The target was TsaB, the tRNA (adenosine(37)-N6)-threonylcarbamoyltransferase complex dimerization subunit type 1, from Candidatus Saccharibacteria bacterium.

Target sequence: MNILAIRTDKPEAELYAYKDKVELGQLKWQAHLKLSGTIHQKIEEILNKSSISLSELGGIVVFEGPGSFTGLRIGITVANALAYAQAIPVVACAGDDWLNEGIDRLASGNNDKIAKPEYGAPPHITQPRK

Starting nanobody, numbered sequentially along the chain: EVQLVESGGGLVQAGGSLRLFCAASGFTVSDYFMAWLRQAPGKRREWVADIYEDGMIIYADSVKDRFTISRDNAKNTVSLQMNSLKPEDTAIYFCARGAEDWSDDGEDEDGEYDYWGQGTQVTVSS

In silico complex, binder last:
């Protein structure tokens, strides 16, 4: 199963390509205010580097949060749109082992159908904003 | 000075329509992501819609297919067309500009915006 994994909870966005449990590639970039304008090109880039066509995708793993509200909205919206367009499963996962958990869930035949963010309400930490 | 001024609120019957406007000054709206949020009496502020600098648009599930966010770069405005209004849409509606810096872990949605308007009241009667 060819798997695309998407994580957009922080200014550095992350993409991973897997075949089953084997990593084929990863791509990270500073998306900072540019996530919506860059994410589609970056998905195309990682799939090309991994020798996977879009039609060969078998599943999507997306990081559900917690994290940036706008970052998660963009990543999850893109994951859901791609899963719908390709008629493939999508699973949303969290935690340090989110990617391995997501791959295992896809291998078990799980499909969330529509991934949803877990924004959460973590302890408030004052942002060093200007 | 960065300023955001909302207008277009009012009283409308359920099933009706309103169009909200957000006039921006001190910056160019197409350089930032812009949002509409709303706060009903006694409730937390709730996100409604985003429009990003590249024109990507995302809606909250509760308003999808009823509301349309748009941007007029020539007038430096953001608009929210609200159709098929329900009493649950009653709230103060705020326009907000996306912050220039993100936090590492998004502690509070309000922290993702650096400037807000004063809001415009929308009241939907049954």
């Amino acid at each position: 199963m060819n798997i695309l994994a998407i994580r957009t909870d922080k200014p550095e966005a992350e993409l991973y390509a897997y075949k089953d449990k084997v990593e084929l590639g990863q791509l990270k970039w500073q998306a900072h205010l540019k996530l919506s304008g860059t994410i589609h090109q970056k998905i195309e880039e990682i799939l090309n580097k991994s020798s996977i066509s879009l039609s060969e995708l078998g599943g999507i793993v997306v990081f559900e949060g917690p994290g940036s509200f706008t970052g998660l909205r963009i990543g999850i919206t893109v994951a859901n749109a791609l899963a719908y367009a390709q008629a493939i499963p999508v699973v949303a996962c969290a935690g340090d082992d989110w990617l391995n958990e997501g791959i295992d869930r896809l291998a078990s035949g799980n499909n969330d159908k529509i991934a949803k963010p877990e924004y959460g309400a973590p302890p408030h930490i004052t942002q060093p904003r200007k | 000075e960065v300023q955001l001024v909302e207008s277009g609120g009012g009283l409308v019957q359920a099933g009706g329509s309103l169009r909200l406007f957000c006039a921006a000054s001190g910056f160019t709206v197409s350089d930032y992501f812009m949002a509409w949020l709303r706060q009903a009496p006694g409730k937390r502020r709730e996100w409604v819609a985003d429009i990003y600098e590249d024109g990507m648009i995302i809606y909250a599930d509760s308003v999808k297919d009823r509301f349309t966010i748009s941007r007029d770069n020539a007038k430096n405005t953001v608009s929210l067309q609200m159709n098929s209004l329900k009493p649950e849409d009653t709230a103060i509606y705020f326009c907000a500009r996306g912050a220039e810096d993100w936090s590492d872990d998004g502690e509070d949605e309000d922290g993702e915006y650096d400037y807000w308007g004063q809001g415009t009241q929308v009241t939907v009667s049954s």

Every structure and binding outcome described here was computed rather than measured.

For the first mutant, Met56Leu in CDR2 with Glu109Ile in CDR3, the model expected binding to fall. In the starting nanobody, Met56 lay against target Ser36, Ile74 and Thr77, while Glu109 touched target Phe69 and formed a salt bridge with Arg73. The mutant could not be placed reliably on the target. Isoleucine cannot form that bridge and leucine has less reach than methionine, so either replacement may have been responsible. The starting design remained the reference, the best design so far and the parent of the next mutant.

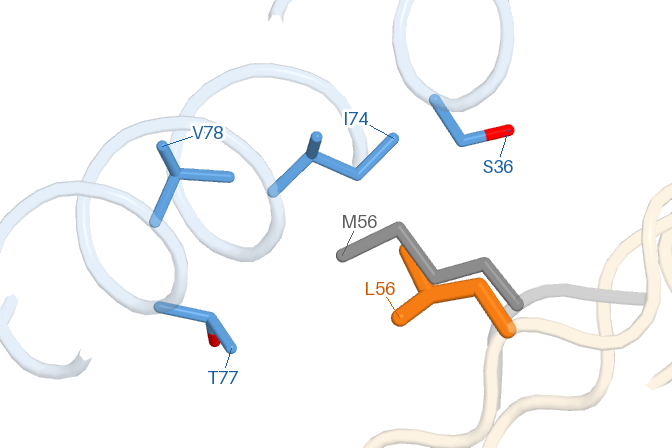
Met56Leu with target Ser36, Ile74, Thr77 and Val78, showing the old side chain in gray, the new one in orange and target residues in blue. Dashes in these pictures mark polar contacts in a single prediction; the discussion ignores those that don't recur across predictions.

Benchmarked against the reference, the Glu53Trp mutant ranked far lower for predicted binding. Glu53, in CDR2, had only grazed target Leu33, Lys34 and Ser36, and no dependable binding mode emerged with tryptophan. A bulky indole may have been hard to accommodate so close to the start of a target helix.

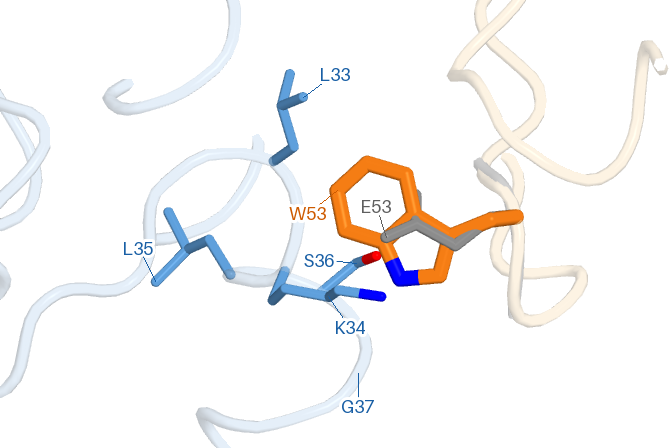
Glu53Trp, overlaid on the reference pose, beside target residues Leu33 to Gly37.

Asp54Ser in CDR2 and Asp108Ser in CDR3 were introduced together, and the predicted outcome was a large improvement in binding. Ser54 kept the hydrogen bond to target Ser36 but gave up the aspartate's contacts with Gly37. Its neighbor Glu53 now packed against target Lys34 and hydrogen-bonded to Ser36 and the Gly37 backbone. Binder position 108 made only marginal contact before and after. Removing one of two adjacent negative charges may have let Glu53 settle against the helix, although this mutant alone could not separate the replacements. It became the reference.

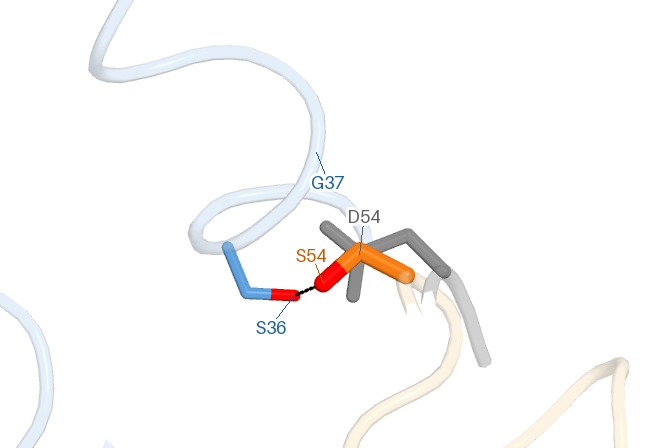
Asp54Ser with target Ser36 and Gly37.

In the Glu107Trp mutant, the binder's modelled hold on the target was stronger. The CDR3 glutamate had merely brushed target Ala121 and His124, whereas tryptophan rested on Gly67 and Phe69. Packing also appeared between binder Tyr32 and target Leu33, and between binder Glu112 and target Thr70. The broad ring probably suited the exposed glycine backbone and nearby nonpolar surface better than a carboxylate did. Trp107 was carried forward.

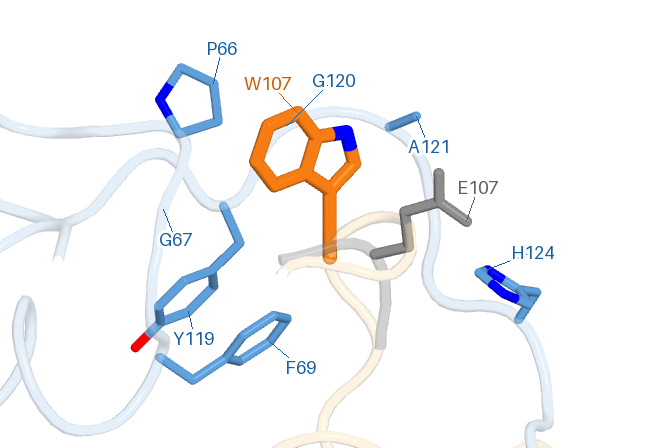
Glu107Trp with target Pro66, Gly67, Phe69, Ala121 and His124.

Bearing Ser108Asp, which restored the original residue, the binder was predicted to bind with about the same strength. In the current reference, Ser108 hydrogen-bonded to target Thr126; aspartate only skimmed Phe69 and His124, and binder Trp107 lost its packing on target Phe69. Neither lost contact appeared essential, and the result suggested that the earlier large gain had come mainly from Asp54Ser. The reference was kept.

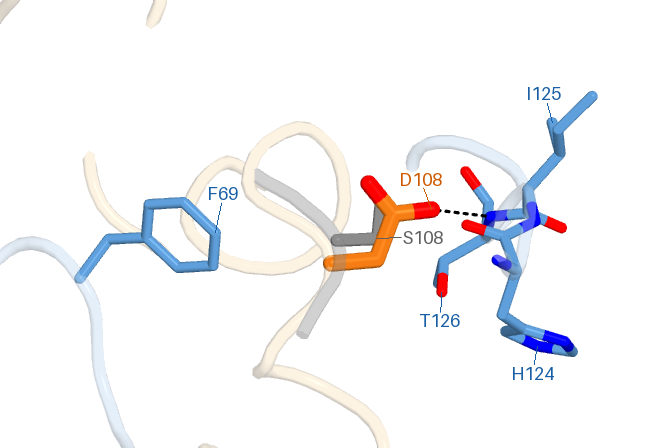
Ser108Asp with target Phe69, His124, Ile125 and Thr126.

The computation for Asp114Tyr, in CDR3, gave weaker binding. Aspartate had lain against target Arg129, while tyrosine met Pro128 instead. Binder Tyr113 gained a hydrogen bond to target Arg73, but binder Glu109 lost its salt bridge to that arginine. The contact of binder Tyr32 with target Leu33 and the backbone hydrogen bond of binder Ala99 to target His32 also disappeared. The cost therefore seemed to extend well beyond the replaced residue, and Asp114 was retained.

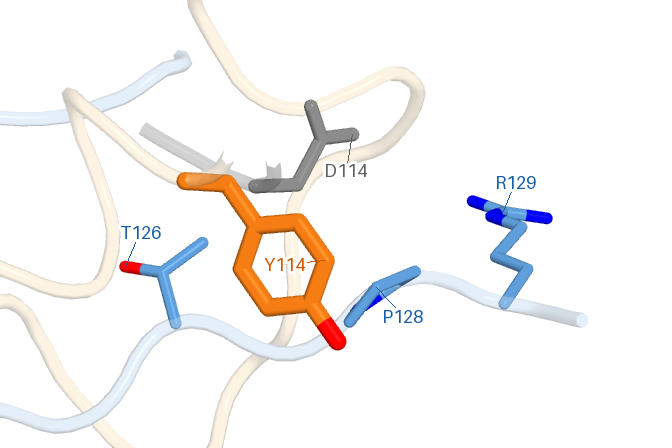
Asp114Tyr with target Thr126, Pro128 and Arg129.

For Asp101Glu combined with Ser108Asp, both in CDR3, the model expected binding to rise. The backbone of Asp101 had hydrogen-bonded to target Arg129, whereas Glu101 made only faint contact with target His32. Binder position 108 again lost its bond to target Thr126, and Trp107 its packing on target Phe69. Because Ser108Asp alone had been neutral in the same reference, the gain pointed to Asp101Glu, though the contacts did not explain it. Both replacements entered the reference.

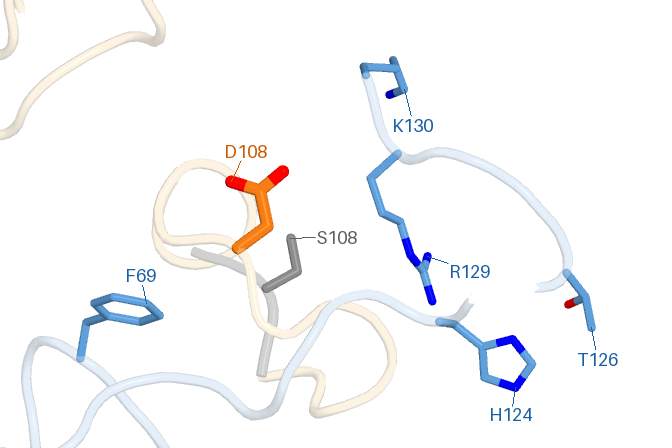
Ser108Asp with target Phe69, His124, Thr126, Arg129 and Lys130.

Compared with this new reference, the Ile58Asn mutant ranked far lower for predicted binding. Ile58, in CDR2, had packed against Arg73, Ile74 and Thr77 on one face of a target helix. With asparagine, the model found no trustworthy arrangement of the complex. A polar amide was probably a poor substitute for a branched hydrocarbon fitted to that surface.

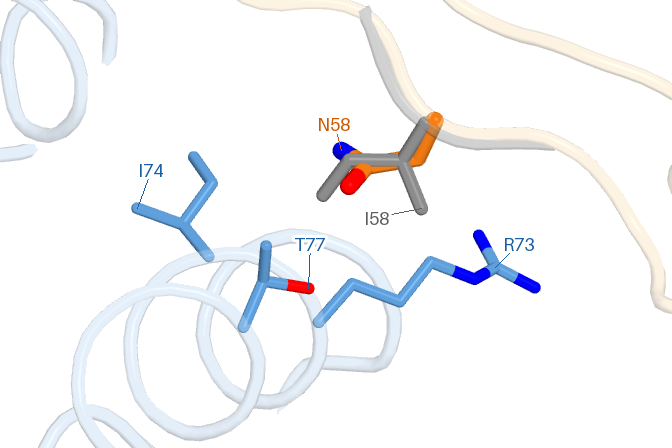
Ile58Asn, overlaid on the reference pose, with target Arg73, Ile74 and Thr77.

Ile58Tyr was made at the same position, and the predicted outcome was a steep decline in binding. Tyrosine still reached target Arg73, Ile74 and Thr77, and binder Tyr52 gained a hydrogen bond to Arg73. However, binder Met56 came away from target Ile74 and Thr77, and binder Glu53 lost its bond to the backbone of target Ser36. The larger ring apparently kept its own contacts at its neighbors' expense, suggesting that shape mattered here as well as polarity. Ile58 stayed.

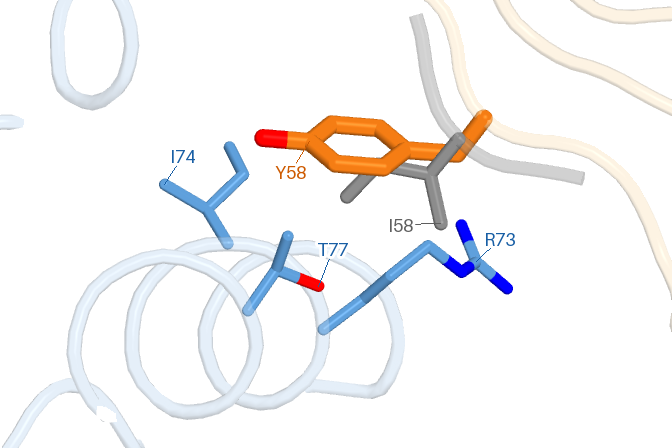
Ile58Tyr with target Arg73, Ile74 and Thr77.

In the Glu53Tyr mutant, the computed hold on the target was far weaker. In the reference, Glu53 now packed against target Leu33 and Lys34 and hydrogen-bonded to Ser36 and to the backbone of Leu35, Ser36 and Gly37. Tyrosine preserved the packing but none of these bonds. The binder shifted, and its Tyr32, Met56 and Ala99 lost contacts with target Leu33, Thr77 and His32, respectively. Backbone NH groups at the start of a helix are good partners for a carboxylate, which probably explained why neither aromatic residue could stand in for glutamate.

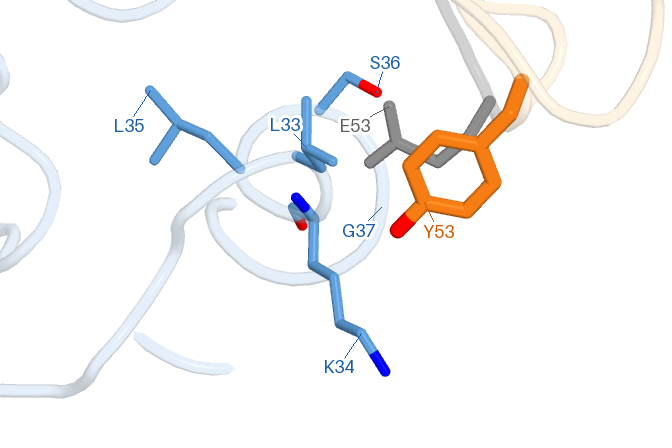
Glu53Tyr beside target residues Leu33 to Gly37.

Bearing Met56Arg and Asp108Val, the binder was expected to bind much less strongly, and its position on the target was uncertain. Met56 had spanned target Ser36, Ile74 and Thr77, whereas Asp108 had scarcely reached target Phe69 and Arg129. A positive charge on a partly nonpolar patch near target Arg73 seemed the likelier cause, but neither replacement was tested alone. Neither was kept.

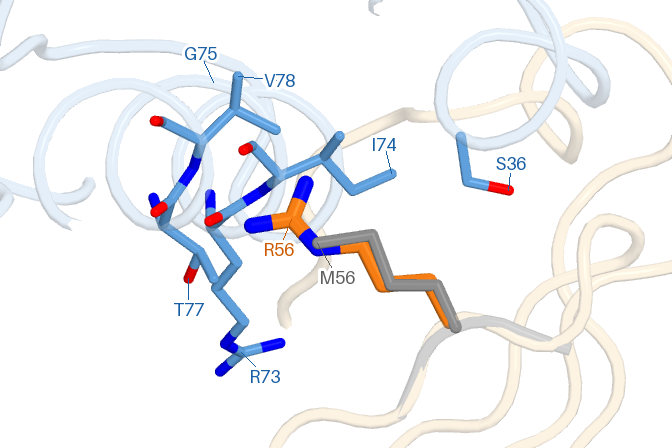
Met56Arg, overlaid on the reference pose, with target Ser36, Arg73, Ile74, Thr77 and Val78.

The computation for Ile58Arg with Trp107Ser gave far weaker binding and no reliable pose. The pair altered separate packing sites: Ile58 against target Arg73, Ile74 and Thr77, and Trp107, which in this reference covered target Pro66, Gly67 and Ala121. Arginine may have been repelled by target Arg73, and serine could offer little of the indole's surface. Their shares of the loss were unresolved, and the reference stood.

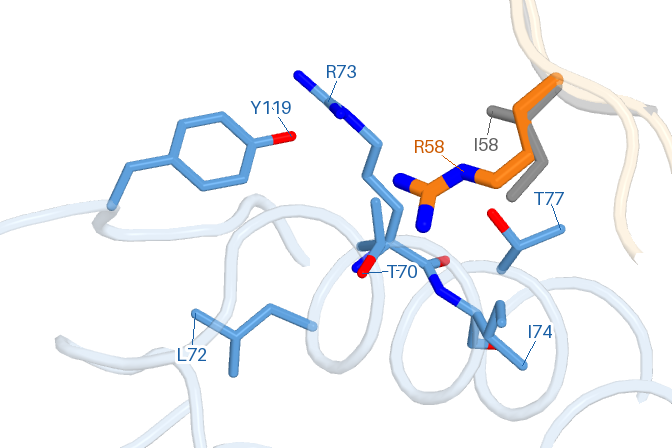
Ile58Arg, overlaid on the reference pose, with target Thr70, Arg73, Ile74 and Thr77.

For the CDR3 pair Glu101Asn and Tyr113Trp, the model expected binding to fall. Asn101, like the glutamate, only grazed target His32. Tyr113 had lightly touched target Thr70 and Arg73, and tryptophan packed more fully against Thr70. Binder Phe33 also gained contact with target Ile74, but the binder as a whole moved. The added packing evidently did not offset that movement or the change at position 101, and the mutant was set aside.

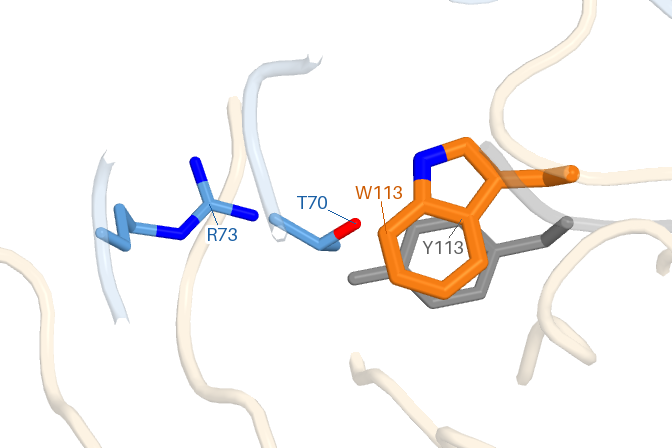
Tyr113Trp with target Thr70 and Arg73.

Benchmarked against the reference, the mutant carrying Ala99Pro and Trp107Glu in CDR3 ranked far lower for predicted binding. Proline, which restricts the backbone and lacks an amide hydrogen, lost the backbone hydrogen bond that Ala99 had made to target His32. Glu107 left the patch at target Pro66, Gly67 and Ala121 and barely reached Phe69. In the shifted complex, binder Trp102 gained packing on target Leu33 and Gly71, while binder Tyr32 and Glu53 lost contacts. Undoing the favorable Glu107Trp probably contributed, but the proline's part was not isolated.

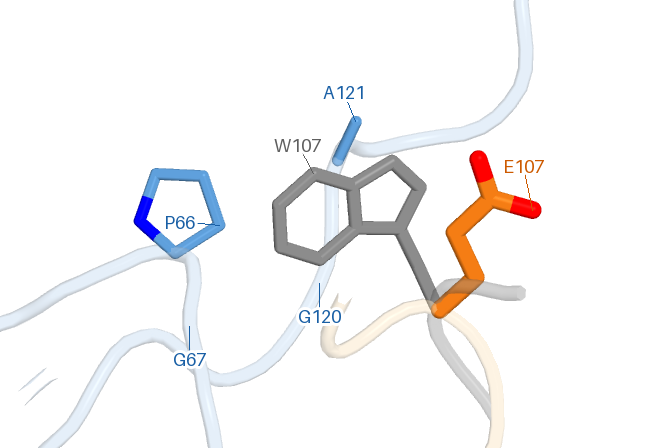
Trp107Glu with target Pro66, Gly67, Gly120 and Ala121.

Glu53Asp was then made in the same reference, and the predicted outcome was a decline in binding. Aspartate retained packing on target Lys34 and a hydrogen bond to Ser36, but lost the Leu33 contact and the bonds to the backbone of Leu35, Ser36 and Gly37. The penalty was smaller than with the aromatic replacements. Keeping the charge seemed to help, but a side chain shorter by one methylene apparently could not reach the backbone. Glu53 was retained.

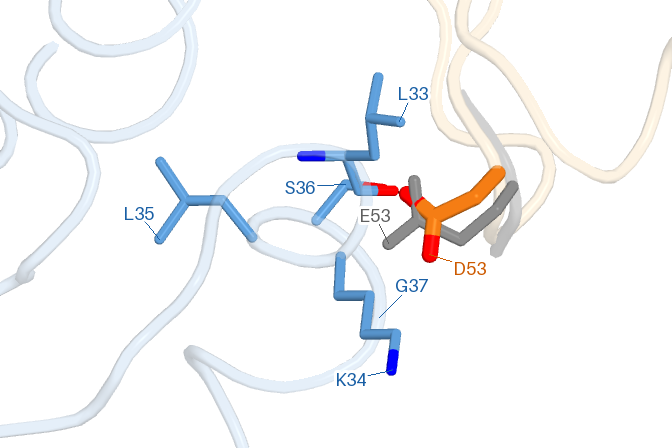
Glu53Asp beside target residues Leu33 to Gly37.

In the Gly106Trp mutant, the modelled hold on the target was essentially unchanged. This CDR3 glycine had made no consistent contact, and the new tryptophan lay on target Pro66 and Gly67. Its neighbor Trp107 gave up target Pro66 and picked up Pro123. The two rings appeared to share a surface that one had already covered, and the replacement was not carried forward.

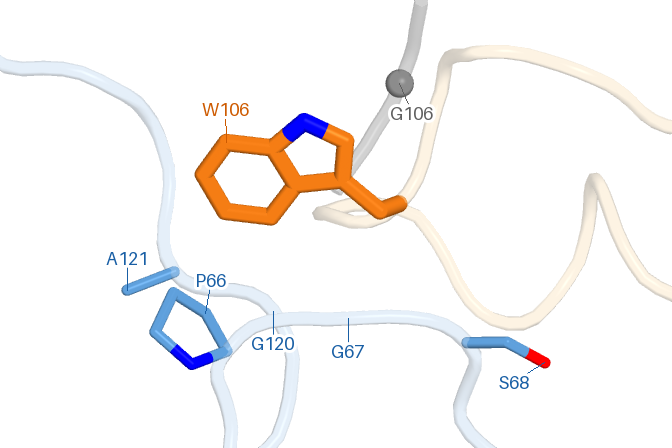
Gly106Trp, with the reference binder overlaid on the new pose, near target Pro66, Gly67, Ser68, Gly120 and Ala121.

Bearing Phe33Asn in CDR1 and Glu100Asn in CDR3, the binder was predicted to bind far less strongly. Binder Phe33 had packed against target Leu33 and Thr70, whereas asparagine made only slight contact with Thr70. Asn100 preserved the backbone hydrogen bond to target His32. Binder Tyr32 also lost target Leu33, and binder Glu53 lost its contacts with target Lys34 and the Ser36 backbone. Removal of the aromatic ring was the more plausible cause, although an effect of the lost charge at position 100 could not be excluded.

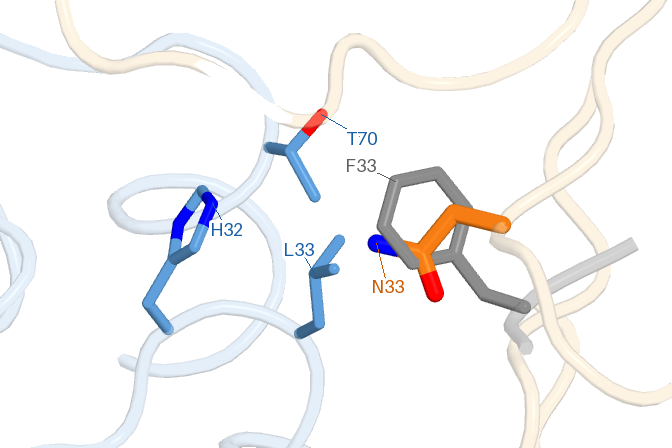
Phe33Asn with target His32, Leu33 and Thr70.

The best design overall was the reference established by Asp101Glu with Ser108Asp. It differed from the start by Asp54Ser, Asp101Glu and Glu107Trp, position 108 having returned to aspartate. It ranked far above the starting nanobody for predicted binding, and its interface was modelled with confidence.

Final sequence: EVQLVESGGGLVQAGGSLRLFCAASGFTVSDYFMAWLRQAPGKRREWVADIYESGMIIYADSVKDRFTISRDNAKNTVSLQMNSLKPEDTAIYFCARGAEEWSDDGWDEDGEYDYWGQGTQVTVSS

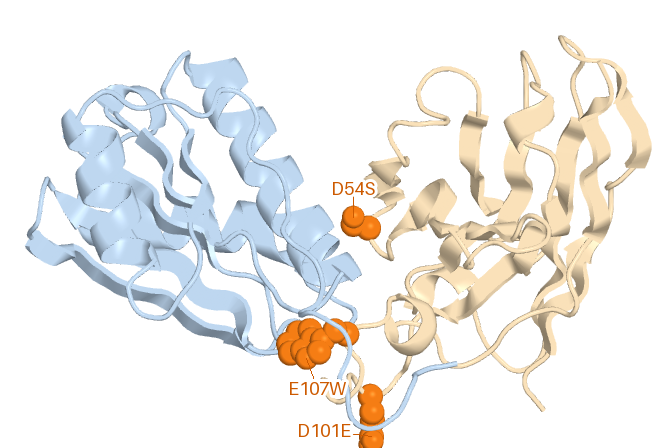
The whole final complex, with the target in pale blue, the binder in pale orange and side chains that differ from the start as orange spheres.

Taken together, the predictions favored a binder that met the start of the target helix at Leu35 to Gly37 with a full-length glutamate at position 53, beside a small, neutral serine at 54. They favored nonpolar side chains of the existing size, Phe33, Met56 and Ile58, over the surface formed by target Leu33, Thr70, Ile74 and Thr77, although the evidence for positions 33 and 56 came from paired replacements. In CDR3 they preferred tryptophan at 107, over target Pro66, Gly67 and Ala121, and glutamate at 101 for reasons that remained unclear.

The best model also held target Arg73 with salt bridges from binder Asp50 and Glu109 and packing from Trp47. Binder Glu112 hydrogen-bonded to target Ser68 and Thr70, the backbone of binder Ala99 and Glu100 engaged target His32, and binder Tyr52 and Trp102 added aromatic packing. None of these residues was tested individually.

The predictions argued against aromatic or shortened side chains at binder position 53, polar or bulkier ones at 58, and tyrosine at 114. Aspartate and serine served about equally at 108, and tryptophan at 106 brought no clear gain. Added bulk was favored where it covered open target surface while leaving the neighboring contacts intact.